The target is a bacterial protein of the MmcQ/YjbR family, annotated as DNA-binding. The site recognized by this antibody Fv spans a helix near the target's N terminus, the loop that follows it, a second loop and a helix near the C terminus.

Target sequence: MTGKQFSELALSFPGTETVPHFERIGFKISGRRMFATYLEKDNSCNIFFTPAEQRLFCKMSKSGIYPVPNKWGEKGATTFDLNTVDMSLVREALYSAYNTVLNSFPKK

Starting antibody: VH: EVQLVQSGAEVKKPGSSVKVSCKASGYTFTDYVMHWVRQAPGQGLEWIGEILPERDVTKYNQKFKDRATLTVDKSTSTAYMELSSLRSEDTAVYYCARNLIKDITLGYDVWGQGTLVTVSS VL: DIQMTQSPSSVSASVGDRVTITCKASQSIFKDLAWYQQKPGKSPKLLIYKAGNLASGVPSRFSDSGSGTDFTLTISSLQPEDFATYFCQQQFGQAKTFGGGTKVEIK

Predicted starting complex, target first:
């Protein structure tokens, strides 16, 4: 899938906007944290999962879906190769991360 | 008993503005995105935009971006759509419709009754 | 914007007939498609969401199929109350666009 298609998909969810994130385009819910980024250089994205979600999605494509190789990856940040991973799987992953951010406000 | 109740029909002159209200009841207002859709006489449905009530965050169809303003009043569970610089081609029935934030793929399950806006010279 | 091309624009059928309405997207929308029924003077009513899922209270004679760009709505045995206009809507793009509508007339 193209970066344009990815951006359209990430922005289709309610309350979403882009934000600059170094050399990436970030995607966030307004007033909340990012749930994804896109990198043009290699046509990849990072999607910010819980560790449980990361394990689930990484099993679905071992070559195209893998943890970011740093401490963010240990916390659930996961790279998707948009050249190889199926668009429907990317959408499912984005929606999972979006819902996690949407529902992450503190409970009292 | 989930309901969306819209304000009454309006007749406007070209160049003026209209503000349509949509009062929600029977559900948690901030759990749903509010959408606005219009239908010109004998025509299909045209999406105007959406508002996320908790954050007052909007998205618009590019066609309406410069003329439409969506707002909410959370204290009264009411959504508003304002359309400015009215033209005769803006004559339509205007609908509000809700869509669950947690799963937007569920479609628009509840619609308001519609508000006829007539723009005549 | 993603364009939704709906056909036919109208169909005349008898009670008991199988009616098929098609909707084509200008680009892949996965299964992010909804179908609505609208009777004259009334608001649209949700029939089907996320391609293949019946909304609450919708009779089982309504079904749809498709993924990607090509979608169909089927009424397996047309009833008198099914006289209406039907619309598809995609929910994948930033602008949520509708098909042009199909008027179903009972002969």
């Amino acid at each position: 899938m193209t970066g344009k298609q990815f951006s359209e998909l990430a922005l289709s969810f309610p309350g979403t906007e882009t934000v600059p994130h170094f050399e990436r385009i970030g995607f966030k819910i307004s007033g909340r944290r990012m749930f994804a980024t896109y990198l043009e250089k290699d046509n990849s994205c990072n999607i910010f999962f819980t560790p449980a979600e990361q394990r689930l999605f990484c099993k679905m494509s071992k070559s195209g879906i893998y943890p970011v190789p740093n401490k963010w990856g240990e916390k659930g940040a996961t790279t998707f190769d948009l050249n190889t991973v199926d668009m429907s799987l990317v959408r499912e992953a984005l929606y999972s991360a979006y819902n996690t951010v949407l529902n992450s406000f503190p409970k009292k | 008993e989930v309901q969306l109740v819209q304000s009454g029909a309006e007749v406007k002159k070209p160049g003026s503005s209209v503000k349509v209200s949509c009062k929600a009841s029977g559900y948690t207002f901030t759990d749903y995105v509010m959408h606005w859709v219009r239908q010109a006489p004998g025509q299909g449905l045209e999406w105007i935009g959406e508002i996320l009530p908790e954050r007052d965050v909007t998205k618009y169809n590019q066609k309406f971006k410069d003329r439409a303003t969506l707002t909410v009043d959370k204290s009264t569970s009411t959504a508003y759509m304002e359309l400015s610089s009215l033209r005769s081609e803006d004559t339509a029935v205007y609908y509000c419709a809700r869509n669950l934030i947690k799963d937007i793929t569920l479609g628009y399950d509840v619609w308001g009754q519609g508000t006829l806006v007539t723009v005549s010279s | 914007d993603i364009q939704m091309t709906q056909s036919p624009s109208s169909v005349s059928a008898s009670v008991g007939d199988r009616v098929t309405i098609t909707c084509k997207a200008s680009q892949s929308i996965f299964k992010d498609l909804a179908w609505y029924q609208q009777k004259p003077g009334k608001s649209p009513k949700l029939l089907i969401y996320k391609a293949g899922n019946l909304a609450s209270g919708v009779p089982s004679r309504f079904s749809d199929s498709g993924s990607g760009t090509d979608f169909t709505l089927t009424i397996s045995s047309l009833q008198p109350e099914d006289f209406a206009t039907y619309f598809c809507q995609q929910q994948f793009g930033q602008a949520k666009t509708f098909g042009g509508g199909t008027k179903v007339e009972i002969k």

Numbering runs sequentially along each chain. At the start, heavy-chain Val33, Leu52 and Ile104 surrounded target Pro14, while light-chain Asp32 formed a salt bridge with target Arg91. All structures and outcomes came from computing and comparing predicted interfaces, not from measurement. Each round mutated the best design so far, called the parent.

## Round 1: heavy-chain Lys102 to Ala

The backbone of Lys102, in CDR-H3, hydrogen-bonded to target Tyr95. Relative to the parent, Ala was predicted to disfavor complex formation. The variant had no reliable pose, and a backbone bond alone does not explain why the side chain mattered.

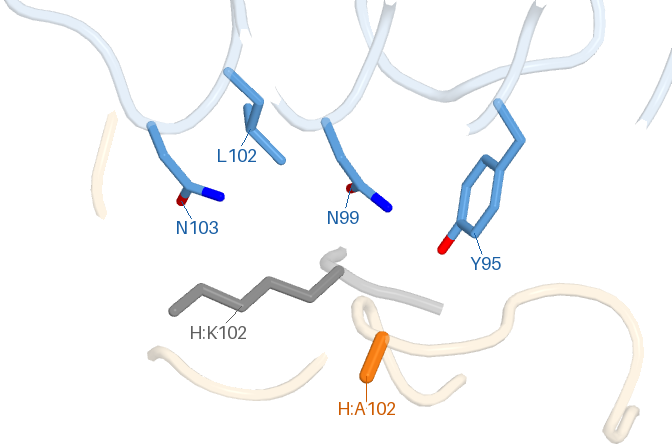
Heavy-chain Lys102 (gray) to Ala (orange), with target Tyr95, Asn99, Leu102 and Asn103 in blue. In every panel, a dashed line is a polar contact in that particular model; only those that persist from model to model count as bonds in the text.

## Round 2: heavy-chain Asp103 to Phe

Neighboring Asp103 also reached target Tyr95 through its backbone. Here Phe lowered predicted binding. The antibody's placement became uncertain, perhaps because the loop's shape depended on the small, charged aspartate.

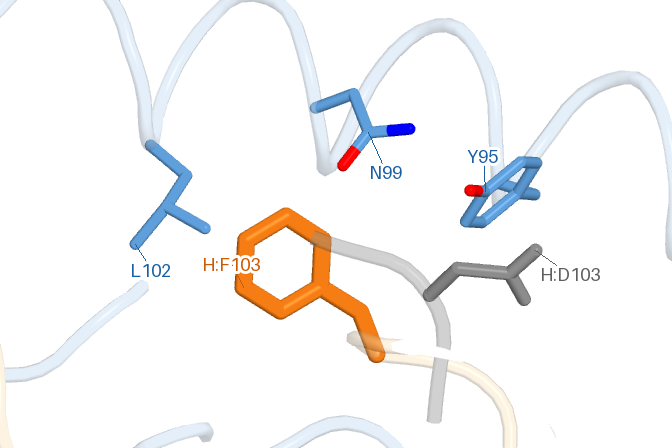
Heavy-chain Asp103 to Phe, with target Tyr95, Asn99 and Leu102.

## Round 3: heavy-chain Lys59 to Phe

Lys59, in CDR-H2, hydrogen-bonded to target Thr16 and the backbone of target Leu11 and Phe13. When introduced here, Phe impaired modelled binding. No dependable pose emerged, plausibly because a phenyl ring cannot replace an amine as a hydrogen-bond donor.

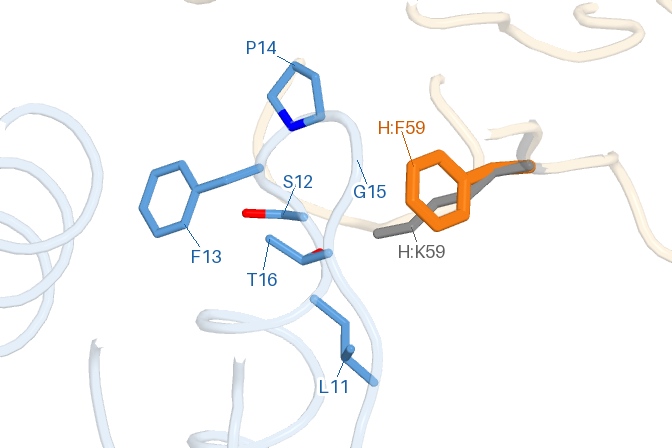
Heavy-chain Lys59 to Phe, overlaid on the parent's pose, with target Leu11 through Thr16.

## Round 4: heavy-chain Asp103 to Ser

This mutation put a small polar residue in place of Asp103, whose backbone bonded to target Tyr95. The variant looked like a worse binder than the parent in the prediction. Its pose was unresolved too, suggesting that bulk alone did not explain the Phe result.

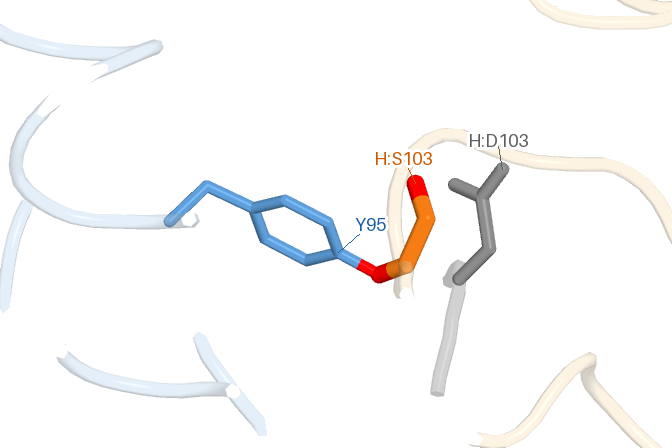
Heavy-chain Asp103 to Ser, with target Tyr95.

## Round 5: heavy-chain Lys102 to Tyr

An aromatic residue replaced Lys102, another backbone partner of target Tyr95. Tyr seemed to diminish predicted affinity, and the complex was too uncertain to show why.

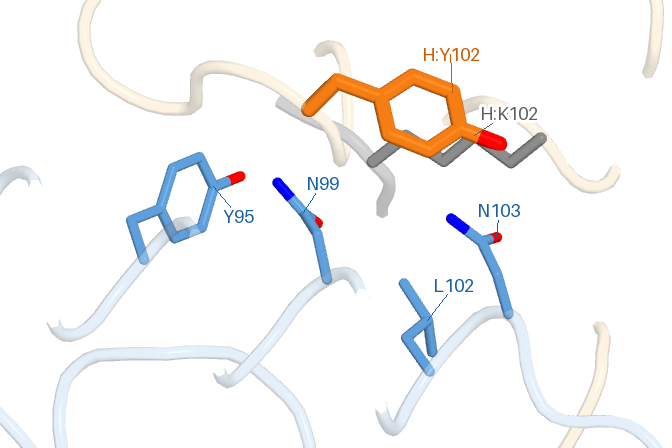
Heavy-chain Lys102 to Tyr, with target Tyr95, Asn99, Leu102 and Asn103.

## Round 6: heavy-chain Arg55 to Glu

Arg55, in CDR-H2, sat close to another positive charge, target Arg32. Relative to the parent, Glu was predicted to disfavor the complex. Reversing the charge might have relieved repulsion, but there was no trustworthy pose to interpret.

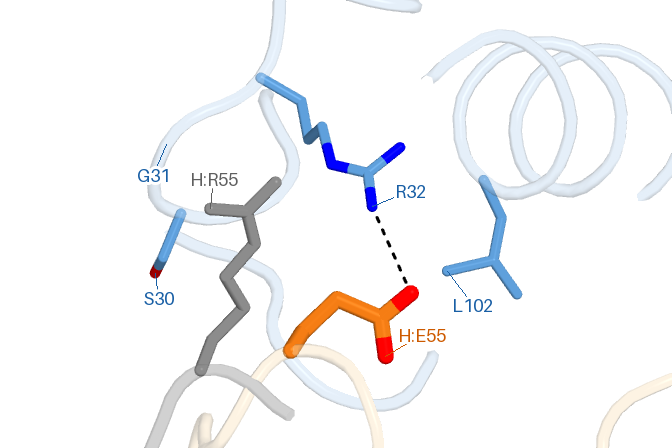
Heavy-chain Arg55 to Glu, with target Ser30, Gly31, Arg32 and Leu102.

## Round 7: heavy-chain Leu52 to Gln

Leu52, in CDR-H2, rested against target Pro14. Here Gln lowered computed binding, so the starting design remained the parent. The variant could not be placed reliably, though a polar amide probably suits the proline ring less well than leucine does.

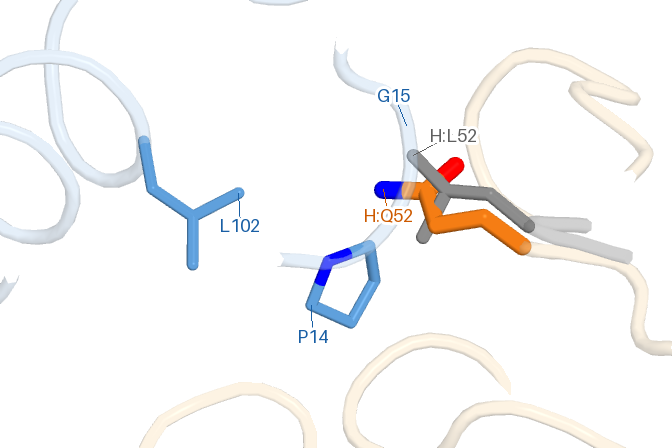
Heavy-chain Leu52 to Gln, with target Pro14, Gly15 and Leu102.

## Round 8: heavy-chain Glu54 to Lys

Glu54, also in CDR-H2, had no consistent contact with the target. When introduced into this antibody, Lys greatly improved predicted binding, and the variant became the parent.

Lys54 lay against target Leu102 and hydrogen-bonded to target Asn103. Lysine likely suits this helix end because its long hydrocarbon stem can cover a leucine while its amine reaches a polar partner. Elsewhere, heavy-chain Lys59 settled against target Gly15 and Thr16. Heavy-chain Lys102 and Asp103 lost their backbone bonds to target Tyr95, with Lys102 leaning on it instead.

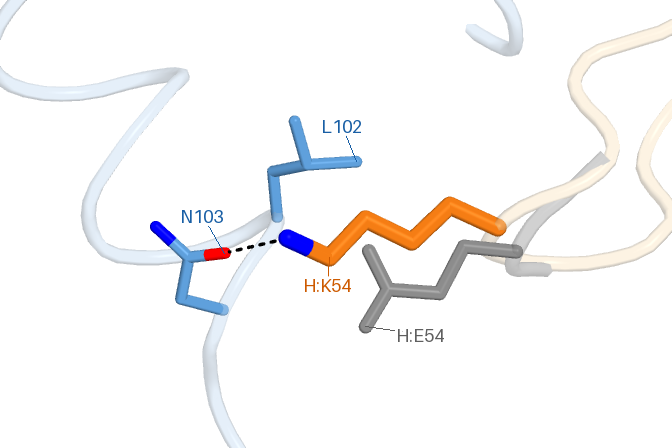
Heavy-chain Glu54 to Lys, the earlier antibody overlaid on the new pose, with target Leu102 and Asn103.

## Round 9: heavy-chain Leu52 to Met

This time Leu52, still against target Pro14, gave way to another hydrophobic residue. In the model, the Met variant looked like a far worse binder than the parent.

Met kept the proline contact, and backbone bonds appeared elsewhere, but the packing of heavy-chain Lys54, Lys59 and Lys102 against target Leu102, Gly15 and Tyr95, respectively, was lost. Together with the Gln result, this suggests that leucine's branched shape mattered.

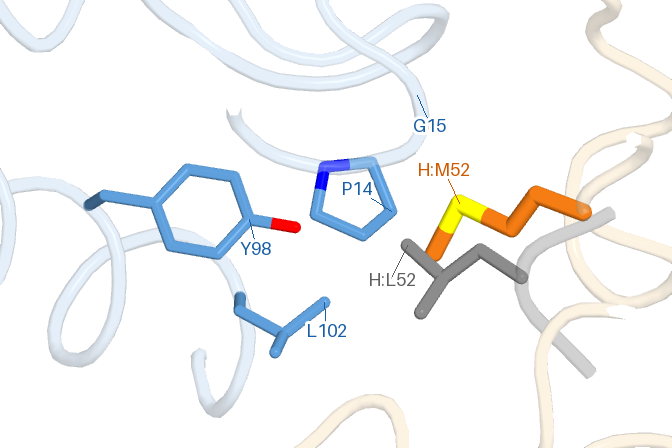
Heavy-chain Leu52 to Met, with target Pro14, Gly15, Tyr98 and Leu102.

## Round 10: heavy-chain Ile104 to Asn

Ile104, in CDR-H3, nestled against target Ser12 and Pro14. Asn seemed to diminish computed affinity sharply. It only grazed target Phe13, Arg91 and Tyr95, and heavy-chain Lys54 came off target Leu102. The smaller, polar side chain probably left a gap in the nonpolar cluster around the proline.

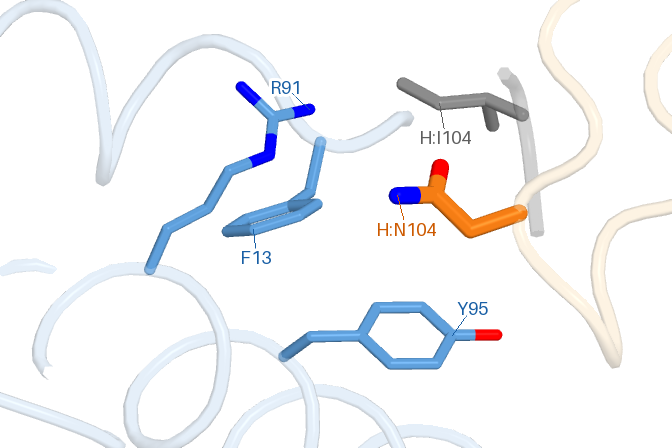
Heavy-chain Ile104 to Asn, the parent overlaid on the new pose, with target Phe13, Arg91 and Tyr95.

## Round 11: heavy-chain Arg55 to Glu

In this parent, Arg55 lay against target Arg32 and Leu102 and hydrogen-bonded to the backbone of target Leu102 and Ser104. Relative to the parent, Glu was predicted to disfavor complex formation strongly.

Glu did form a salt bridge with target Arg32, and heavy-chain Ile104 gained contacts with target Phe13 and Tyr95. However, arginine's bonds to the target backbone vanished, and heavy-chain Lys54 lost target Leu102 and Asn103. Holding the helix end was apparently worth more than pairing the charges.

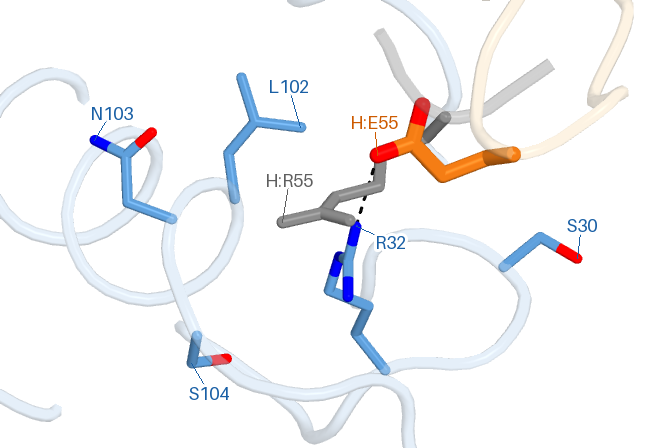
Heavy-chain Arg55 to Glu, with target Ser30, Arg32 and Leu102 through Ser104.

## Round 12: heavy-chain Lys59 to Asn

Lys59 ran along target Gly15 and Thr16, retaining its original hydrogen bonds. Here Asn lowered predicted binding by a wide margin.

Asn instead touched target Pro14 and bonded to the backbone of target Gly15. Heavy-chain Glu50, Val57 and Ile101 gained contact with the proline, while heavy-chain Ile104 lost it. Since Phe also fared poorly, this position seems to need both lysine's reach and its amine.

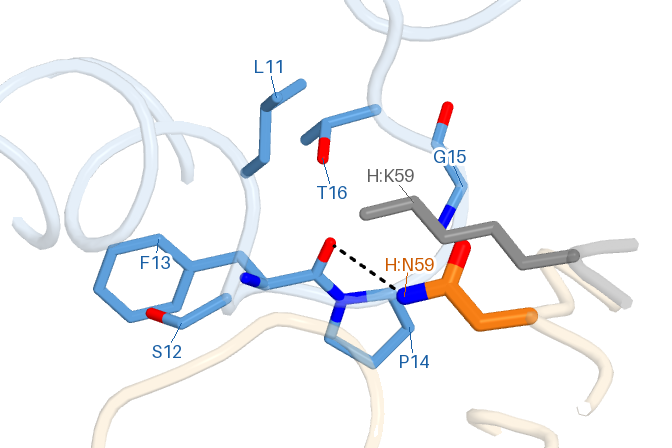
Heavy-chain Lys59 to Asn, with target Leu11 through Thr16.

## Round 13: light-chain Gln94 to Arg

Gln94, in CDR-L3, leaned on target Leu11 and used its backbone to hydrogen-bond to target Glu8. When introduced here, Arg improved modelled binding and was carried forward.

The contacts stayed the same, so they do not explain the gain. A positive charge near target Glu8 may have added some longer-range attraction.

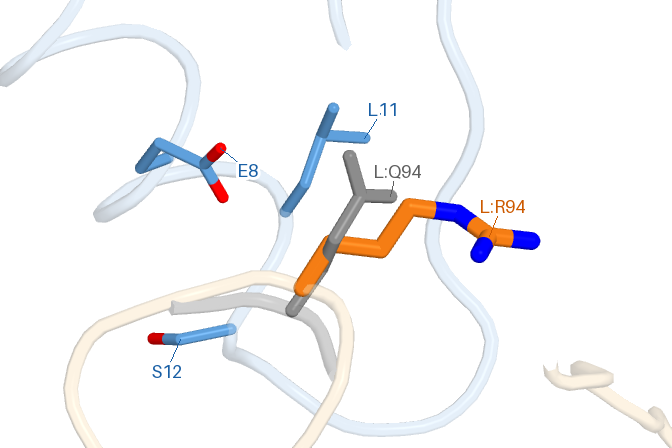
Light-chain Gln94 to Arg, with target Glu8, Leu11 and Ser12.

## Round 14: light-chain Ser28 to Asn

Ser28, in CDR-L1, just brushed target Gln5. The Asn variant was predicted to bind about as well as the parent and was not kept. Its contact was equally faint, consistent with a peripheral position that accepts either polar residue.

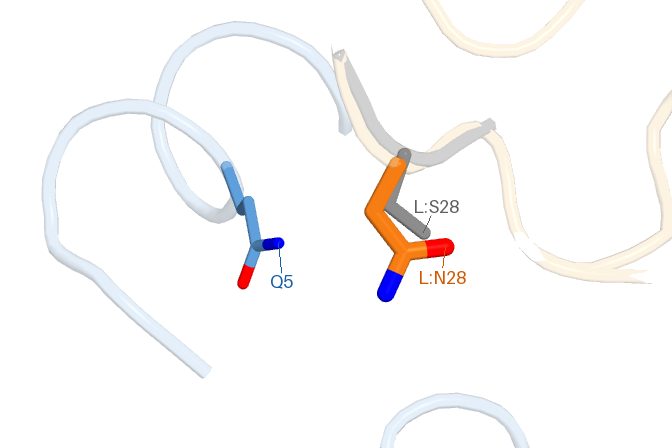
Light-chain Ser28 to Asn, with target Gln5.

## Round 15: light-chain Gly93 to Asn

Gly93, in CDR-L3, made only glancing contact with target Glu8 and Ser12. Asn seemed to diminish predicted affinity severely. No convincing pose remained, so the cause is uncertain, but glycine may permit a tight turn that positions its neighbors.

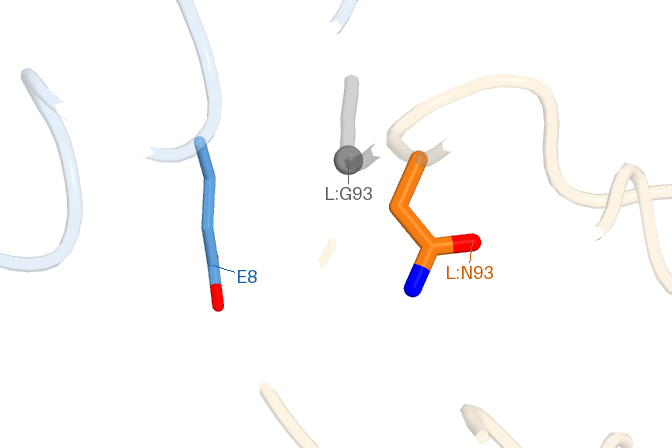
Light-chain Gly93 to Asn, with target Glu8.

## Round 16: heavy-chain Lys102 to Tyr

By now, Lys102 scarcely reached target Tyr95. Relative to the parent, Tyr was predicted to disfavor the complex heavily. Its backbone regained the hydrogen bond to target Tyr95, so the contacts do not account for the loss. Given the earlier Ala and Tyr results, lysine's charge or its influence on the loop may matter.

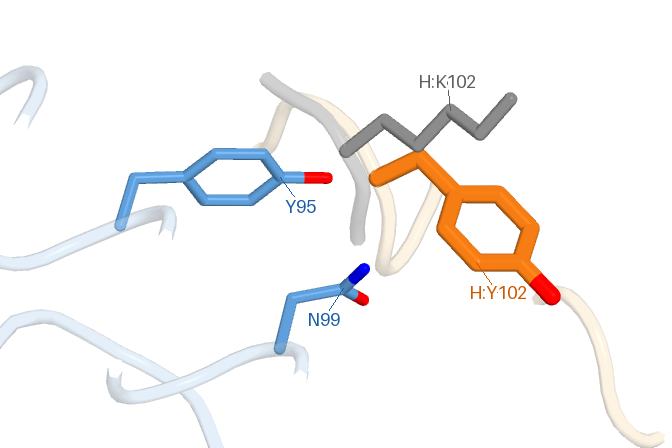
Heavy-chain Lys102 to Tyr, with target Tyr95 and Asn99.

## The best design

The best design carried heavy-chain Glu54 to Lys and light-chain Gln94 to Arg. It had a confidently modelled interface and far better predicted binding than the start.

Final antibody: VH: EVQLVQSGAEVKKPGSSVKVSCKASGYTFTDYVMHWVRQAPGQGLEWIGEILPKRDVTKYNQKFKDRATLTVDKSTSTAYMELSSLRSEDTAVYYCARNLIKDITLGYDVWGQGTLVTVSS VL: DIQMTQSPSSVSASVGDRVTITCKASQSIFKDLAWYQQKPGKSPKLLIYKAGNLASGVPSRFSDSGSGTDFTLTISSLQPEDFATYFCQQQFGRAKTFGGGTKVEIK

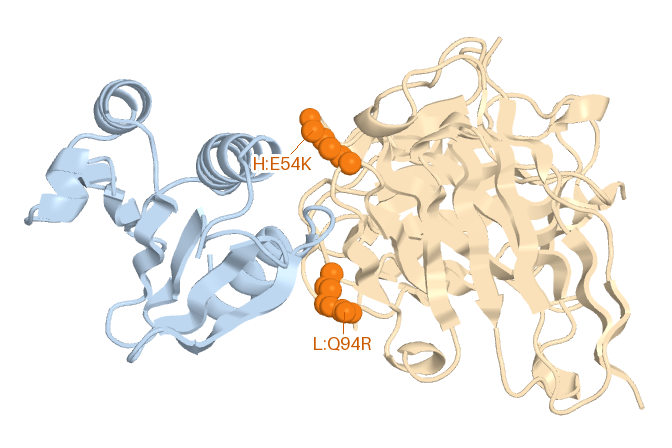
The final complex, with the target pale blue, the antibody pale orange, and heavy-chain Lys54 and light-chain Arg94 as orange spheres.

## What this target wants

The predictions favor nonpolar, branched side chains around target Pro14, supplied by heavy-chain Val33, Leu52 and Ile104. The nearby target backbone suits long hydrogen-bond donors, namely heavy-chain Lys59 and light-chain Lys96. At the helix end around target Leu102, they favor heavy-chain Lys54 and Arg55, long basic residues that both pack and hydrogen-bond.

On the light chain, Arg94 is favored beside target Glu8 and Leu11. Light-chain Phe30 and Phe92 covered target Gln5 and Met87, and light-chain Asp32 paired with target Arg91, although these positions, like heavy-chain Val33 and light-chain Lys96, were never varied.

The predictions argue against polar or reshaped packing around the proline, and against trading the hydrogen bonds of heavy-chain Arg55 for a salt bridge. They also favor keeping heavy-chain Lys102 and Asp103 and light-chain Gly93, where sparse contact with the target did not mean freedom to mutate.